The target is molybdopterin-guanine dinucleotide biosynthesis protein A from Actinomycetes: MTDLAAVVLAGGSARRMSGVDKPMLPVGGRPLLHRALAAVAGADPVVVVGPVRDGITGVHWAREDPPGGGPVAAVAAGLRHVSASRVVLLAGDLAGVTPSTVERLAVALGDTDGALLTDDTGRRQWLIGVWRTASLRAALPAEPHGAALRRVLGHLEIVEVPAAPGECADVDTPQDLDRLV

The starting design is a 70-residue minibinder: MSEYEKHLQIILDHLKDPNLSEEDRVEFYNLFKYIIIALKEEGIFEEPRIRKLVMQAKPYLRAWLERRQQ

Computed backbone of the complex, before any changes:
């Protein structure tokens, strides 16, 4: 029996502000969303919460109603399609998350409510984690619109896993930008 | 090629807005980084029109990163 599903959030406020569909932006010749999906290839089902995009197969598409309700609403919409005991919560616009990332989080989860990455300043990455589905579902509010993940999930028993380089957004310095360009 | 130019132009236009939120600045910076990586991988980072847009955006991003260090 498989016991791991995935909910990948691909709605994104950047599209509303900029017209740029960041999850579909190619990095290394592949859209960021495809990279995120590769990281969760071992999960069943894989639910993508956001507008349907051409060229993506093998996933279940979901949407919060009304659209644009924020990450908690998006997670709630995705969980309606999940019966697995564990679920990956993953942002659809990350380049550095891999199947090894997910495996490390799944192992770290143990008997707790959730495991998530922390960046190099110790900040929790709420959309790079593996959660016990029952705990996550019980924590969701009746009115998820506009809620923040840290406020909804912050009381749960959470294992923090330090990110390996590139797994989450780095805390950059001006010197990092100078080296880039 | 024109898609990268469009994306860089969009980023630059938003960075010029002094009221751009911190959350949106982070988002645009991450998008900028991915575009630069893609341009380098495709060997077109040095194209004059690309370089022009990058050099116009860099001061806004650099100033923002300096403020974040405080």
């Amino acid at each position: 029996m498989t016991d791991l599903a995935a909910v990948v959030l691909a709605g994104g406020s950047a599209r509303r502000m900029s017209g740029v569909d960041k999850p579909m932006l190619p990095v290394g010749g592949r859209p960021l969303l495809h990279r995120a999906l590769a990281a969760v290839a071992g999960a069943d089902p894989v639910v993508v919460v956001g507008p349907v995009r051409d060229g993506i197969t093998g996933v279940h598409w979901a949407r919060e109603d009304p659209p644009g309700g924020g990450p908690v609403a998006a997670v709630a919409a995705g969980l309606r399609h999940v019966s697995a005991s564990r679920v990956v919560l993953l942002a659809g616009d990350l380049a550095g998350v891999t199947p090894s990332t997910v495996e490390r989080l799944a192992v770290a989860l143990g008997d707790t409510d959730g495991a998530l990455l922390t960046d190099d300043t110790g900040r929790r990455q709420w959309l790079i984690g593996v959660w016990r589905t029952a705990s996550l579902r019980a924590a969701l509010p009746a009115e998820p619109h506009g809620a923040a993940l840290r406020r909804v999930l912050g009381h749960l028993e959470i294992v923090e896993v330090p990110a390996a380089p590139g797994e989450c957004a780095d805390v950059d310095t001006p010197q990092d930008l100078d080296r880039l360009v | 090629m024109s898609e990268y130019e469009k994306h860089l132009q969009i980023i630059l236009d938003h960075l010029k807005d002094p009221n751009l939120s911190e959350e949106d600045r982070v988002e645009f910076y991450n998008l900028f980084k991915y575009i630069i990586i893609a341009l380098k991988e495709e060997g077109i980072f040095e194209e004059p029109r690309i370089r022009k847009l990058v050099m116009q955006a860099k001061p806004y991003l650099r100033a923002w990163l300096e403020r974040r260090q405080q």

The binder's three helices cover a site with two sides. Helix 1 and part of helix 2 meet the target's stretch from Met17 to Gly28, with binder Tyr34 reaching to target Leu32 and Ala95. The rest of helix 2 joins helix 3 against the target's C-terminal segment, where nonpolar Pro174, Leu177, Leu180 and Val181 lie among acidic Asp172 and Asp178. All structures and binding effects here are computed; none is measured.

## Trial 1: K40W and V54F

K40W with V54F is likely very detrimental to binding, relative to the starting design. Binder Lys40 hydrogen-bonds to the backbone of target Leu180, and binder Val54 rests against target Val181. Two bulky rings may crowd this corner, but the variant has no reliable pose to confirm it. Both are dropped.

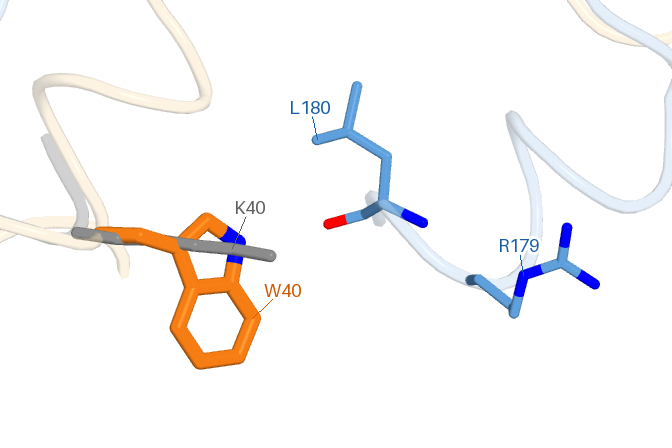
K40W, laid onto the earlier pose near target Arg179 and Leu180, with the old side chain gray, the new one orange and target residues blue. Dashes in these pictures mark polar contacts in a single prediction; only those that persist from model to model count as bonds in the text.

## Trial 2: E41D and R62D

The binder with E41D and R62D should bind more avidly, and becomes the running best. Binder Asp41 keeps the hydrogen bond to target Gly28's backbone, while Asp62 trades a salt bridge with target Asp178 for a nearby like charge. That hardly explains a gain, though compensation may come from binder Phe32 and Leu61 reaching target Leu177, and binder Arg51 bonding to target Val181's backbone.

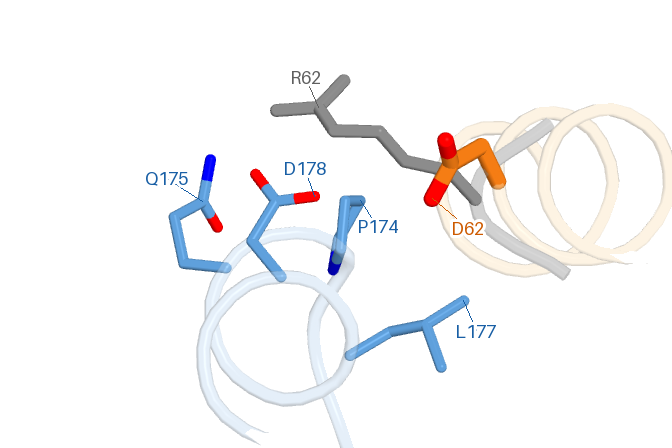
R62D beside target Pro174, Leu177 and Asp178.

## Trial 3: I35M and L61F

I35M with L61F likely disfavors complex formation, so neither is kept. Binder position 35 moves from target Leu25 to Val20, and Phe61 on helix 3 spreads beyond target Leu177 to Val171, Thr173 and Pro174. However, binder Tyr29 and Lys33 lose their polar bonds to target Asp172, which may outweigh the added packing.

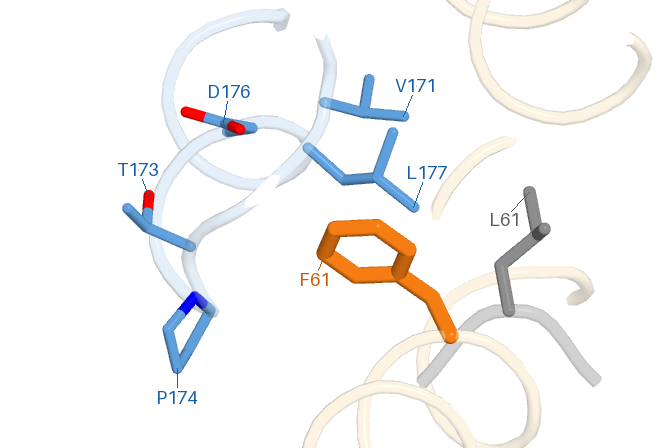
L61F near target Val171, Thr173, Pro174 and Leu177.

## Trial 4: Y34R and R51Q

Relative to the running best, Y34R with R51Q is likely highly detrimental, and is discarded. Binder Tyr34 lies among target Lys22, Val27, Leu32 and Ala95, a largely nonpolar hollow whose lysine could repel arginine. Binder Arg51's bond to target Val181 is also at stake, and without a dependable pose the causes remain uncertain.

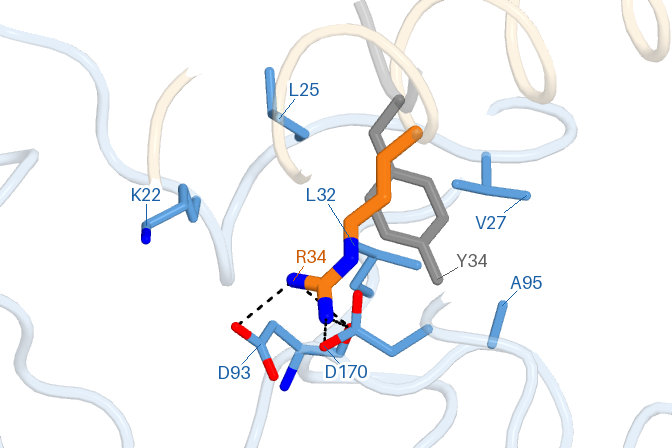
Y34R among target Lys22, Val27, Leu32 and Ala95.

## Trial 5: L61F and L65Y

With L61F and L65Y, the binder should bind far less avidly than the running best, which stands. On helix 3, Phe61 still meets target Leu177, while Tyr65 leaves that residue and bonds to the backbone of target Asp172. Binder Tyr29 again loses its hold on Asp172, suggesting that larger rings here displace it.

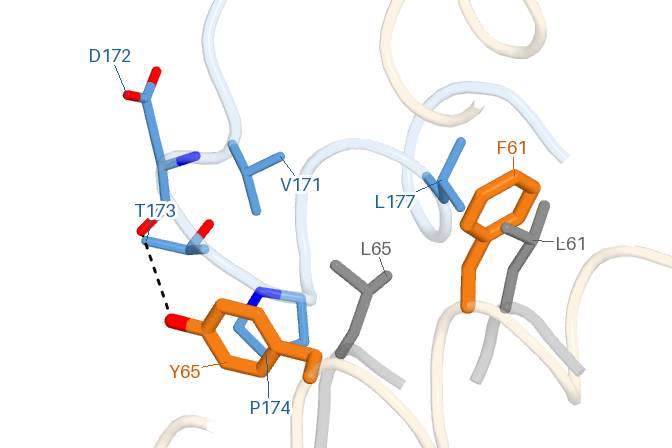
L65Y and L61F near target Asp172, Pro174 and Leu177.

## Trial 6: E27Y and N30Q

E27Y with N30Q likely leaves complex formation about unaffected, and is not adopted. On helix 2, Tyr27 removes a like charge near target Asp93 and hydrogen-bonds to target Ser18. Binder Gln30 bonds to target Lys22, which asparagine only grazes. These contacts look helpful and do not explain the lack of progress.

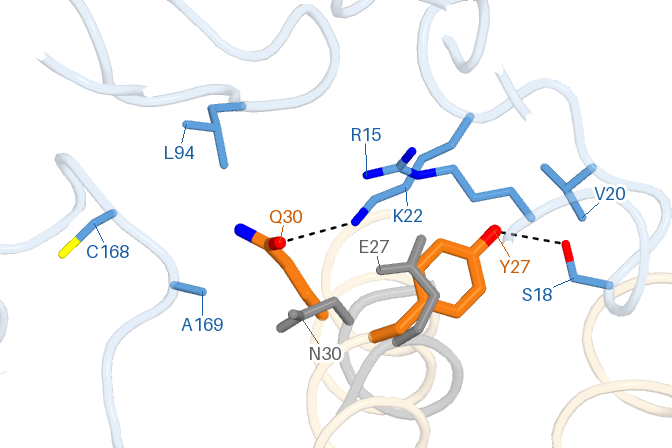
E27Y and N30Q near target Ser18, Lys22 and Ala169.

## Trial 7: L31A and I35V

L31A with I35V is likely detrimental relative to the running best, and is set aside. Binder Ala31 keeps target Val20 but loses Lys22, and binder Val35 lets go of target Leu25. The pose shifts, parting binder Tyr29 from target Asp172. This face of helix 2 probably needs nonpolar bulk to stay seated.

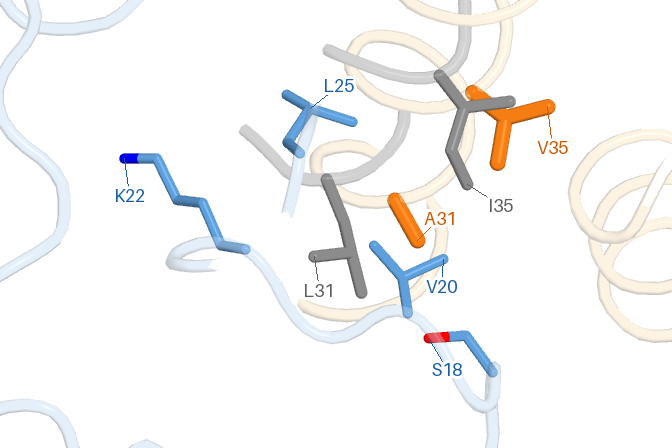
L31A and I35V opposite target Val20, Lys22 and Leu25.

## Trial 8: Y34I and D62R

The binder with Y34I and D62R should bind about as avidly as the running best, which stays. Binder Ile34 touches target Leu25 and Leu32, giving up Lys22, Val27 and Ala95, while binder Arg62 recovers its salt bridge to target Asp178. A loss and a gain may be cancelling.

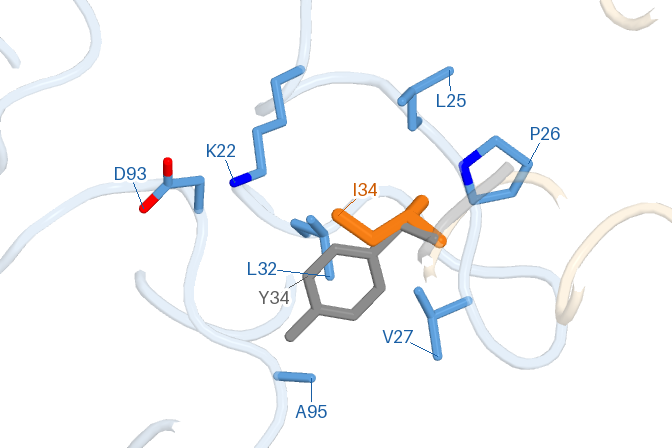
Y34I among target Lys22, Leu25, Val27, Leu32 and Ala95.

## Trial 9: H14N and E46Q

H14N with E46Q likely favors complex formation, and both carry forward. On helix 1, His14 only brushes target Met17, whereas Asn14 hydrogen-bonds to target Arg16. Binder Asp17 and Asp24 add salt bridges to that arginine, and binder Leu20 packs against it. Binder loop position 46 has no steady contact either way, so H14N is the more plausible cause, though it is not tested alone.

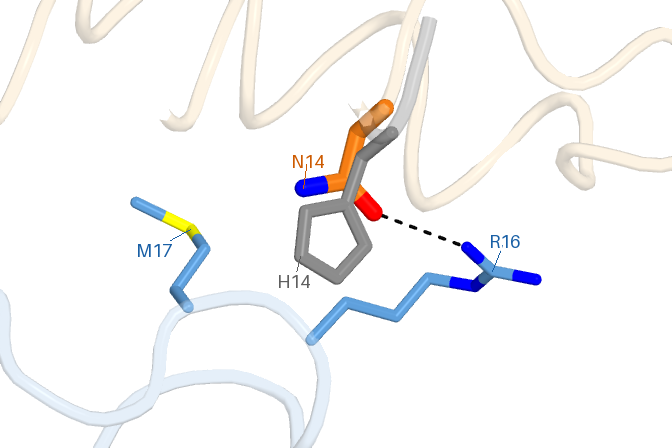
H14N beside target Arg16 and Met17.

## Trial 10: H7D and E66V

H7D with E66V is likely very harmful to binding relative to the running best, and is rejected. Binder position 7 loses its packing against target Val20, and position 66 nearly leaves target Pro174. The bonds from binder Asn14 and Asp24 to target Arg16 also go. A short, charged aspartate is probably a poor cover for valine.

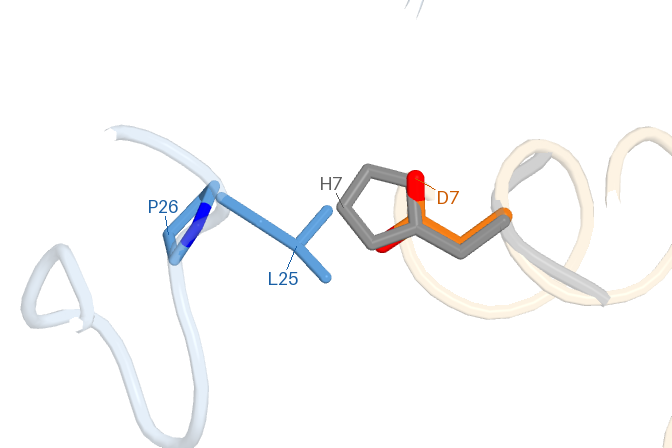
H7D near target Leu25 and Pro26, with the old binder laid onto the new pose.

## Trial 11: N30Q and D62R

With N30Q and D62R, the binder should bind more avidly, and it becomes the running best. Binder Gln30, like the asparagine, only skims target Lys22 and Ala169. Binder Arg62 replaces a like charge near target Asp178 with a salt bridge and lies along target Pro174 and Leu177. That complementarity plausibly helps, which suggests that trial 2 gains despite R62D.

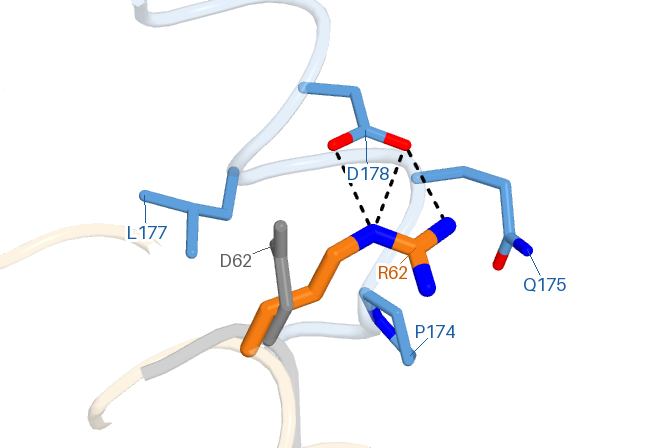
D62R beside target Pro174, Leu177 and Asp178.

## Trial 12: H7N and Y34I

H7N with Y34I likely disfavors complex formation strongly, and neither is retained. Binder Asn7 scarcely reaches target Val20, against which histidine packs. Binder Ile34 keeps only target Val27, losing the rest of the hollow and tyrosine's hydrogen bond to the backbone of target Ala95. Either loss could contribute.

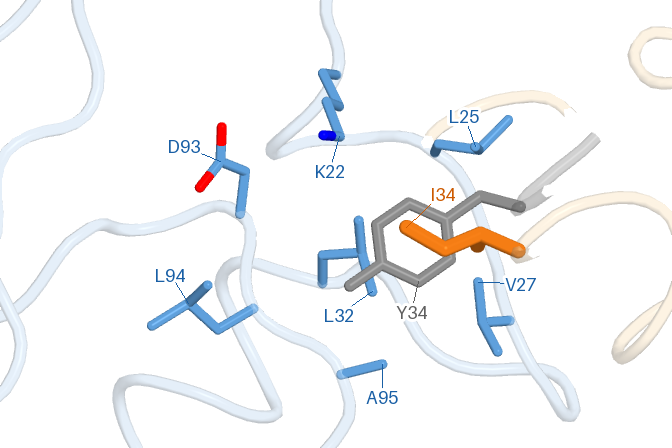
Y34I near target Val27, Leu32 and Ala95.

## Trial 13: Y34I and V54I

Y34I with V54I is likely highly detrimental relative to the running best, which is unchanged. Binder Ile54 meets target Val181 as valine does, but binder Ile34 retains only target Leu32. Suspicion falls on the missing tyrosine, here with no newly restored binder Arg62 to offset it as may happen in trial 8.

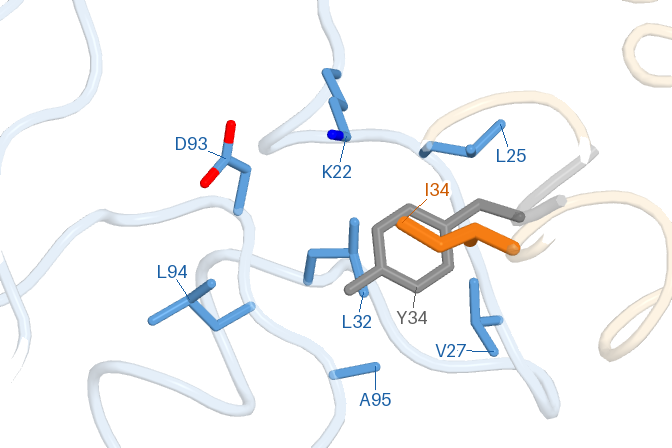
Y34I near target Lys22, Leu25, Leu32 and Ala95.

## Trial 14: H7N and K52E

The binder with H7N and K52E should bind far less avidly than the running best, and is dropped. Binder Asn7 still packs against target Val20, and position 52 on helix 3 has no steady contact before or after. Binder Asn14 and Asp17 lose bonds to target Arg16 as binder Glu23 gains one. The contacts do not readily explain so large a fall.

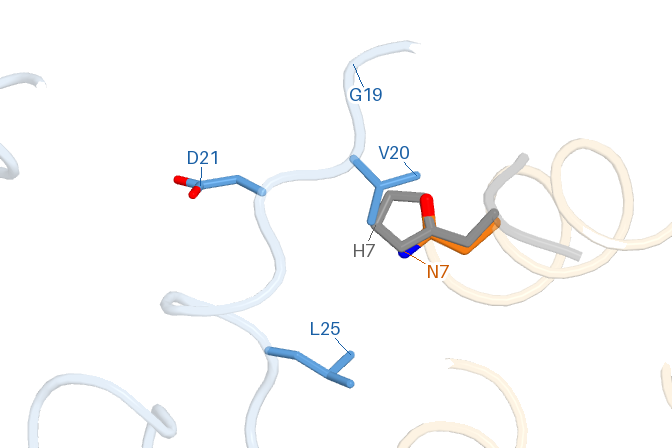
H7N near target Val20 and Leu25.

## Trial 15: L31I and V54I

L31I with V54I likely leaves complex formation much the same, and is not carried forward. Binder Ile31 keeps target Met17, Val20 and Lys22 and adds Leu25, while binder Ile54 stays on target Val181. Similar aliphatic side chains seem tolerated. Target Arg16 swaps partners as in trial 14, so that exchange alone is probably not costly.

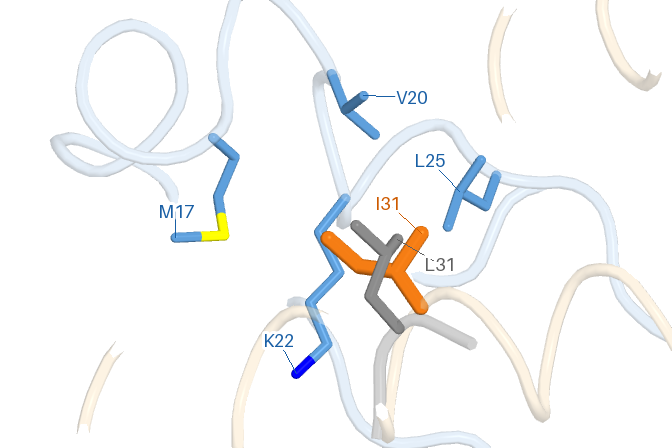
L31I opposite target Met17, Val20, Lys22 and Leu25.

## Trial 16: D24S and Q30M

Relative to the running best, D24S with Q30M is likely very detrimental, and is discarded. Binder Ser24 cannot keep aspartate's salt bridge to target Arg16, and binder Asn14, Asp17 and Leu20 lose interactions with it too. Binder Met30 gains packing on target Ala169 and Asp170, perhaps too little to offset this wider release of the arginine.

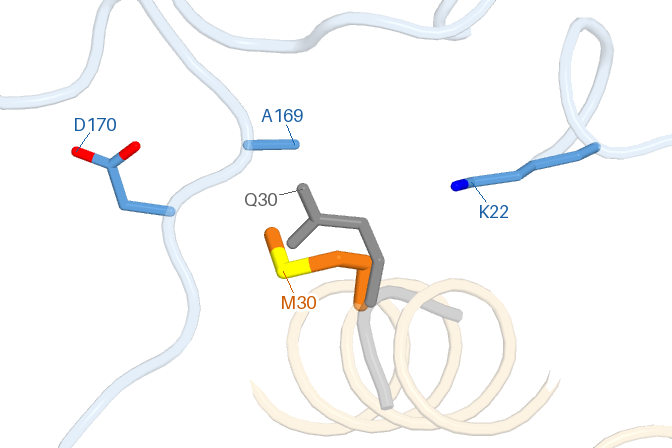
Q30M near target Lys22, Ala169 and Asp170.

## Trial 17: D24I and F32R

With D24I and F32R, the binder should bind far less avidly than the running best, and neither is kept. One substitution removes a salt bridge to target Arg16; the other puts a charge where binder Phe32 covers target Val181. Both look chemically mismatched, though no trustworthy pose emerges to show how.

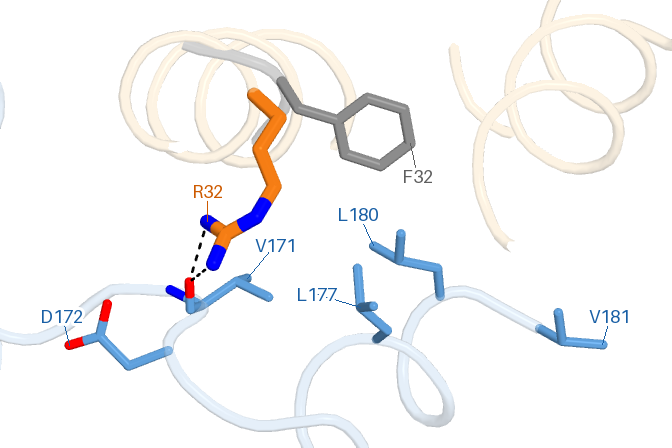
F32R near target Leu177, Leu180 and Val181.

## What the target wants

The overall best is the design from trial 11, carrying H14N, N30Q, E41D and E46Q, with Arg62 restored. It is predicted to bind far better than the start, through a confidently modelled interface.

Its sequence is: MSEYEKHLQIILDNLKDPNLSEEDRVEFYQLFKYIIIALKDEGIFQEPRIRKLVMQAKPYLRAWLERRQQ

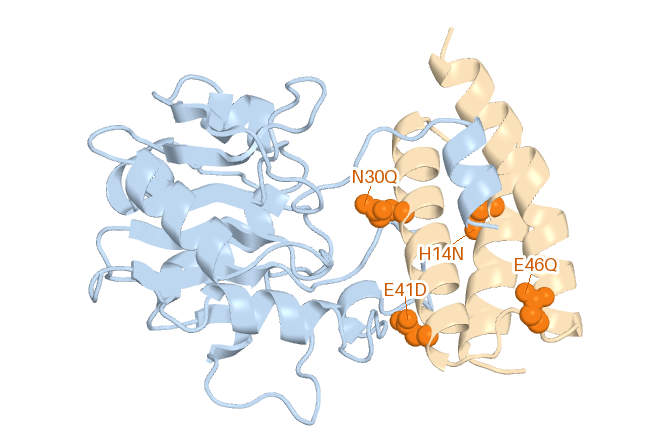
The final complex, with the target pale blue, the binder pale orange and side chains that differ from the start as orange spheres.

Because substitutions come in pairs, preferences at single positions are inferences. On the target's N-terminal side, the predictions favor polar and acidic partners for target Arg16, supplied by binder Asn14, Asp17 and Asp24. They favor binder His7 over target Val20, sizeable aliphatic side chains at binder positions 31 and 35, and binder Asp41 at the backbone of target Gly28. Tyrosine is preferred at binder position 34, where it both spans the hollow and bonds to target Ala95.

On the C-terminal side, the predictions favor binder Tyr29 and Lys33 bonded to target Asp172, and a long basic side chain at binder position 62 joining Lys58 opposite target Asp178. Nonpolar binder residues complete the surface: Phe32 and valine or isoleucine at 54 against target Val181, and Leu65 against target Pro174 and Leu177.

The predictions disfavor pairs that put arginine at binder positions 32 or 34, replace His7 or Asp24, shrink 31 and 35 together, or introduce aromatic rings at 40, 54, 61 or 65. Extra packing is not expected to pay when it costs the bonds to target Asp172 or releases target Arg16.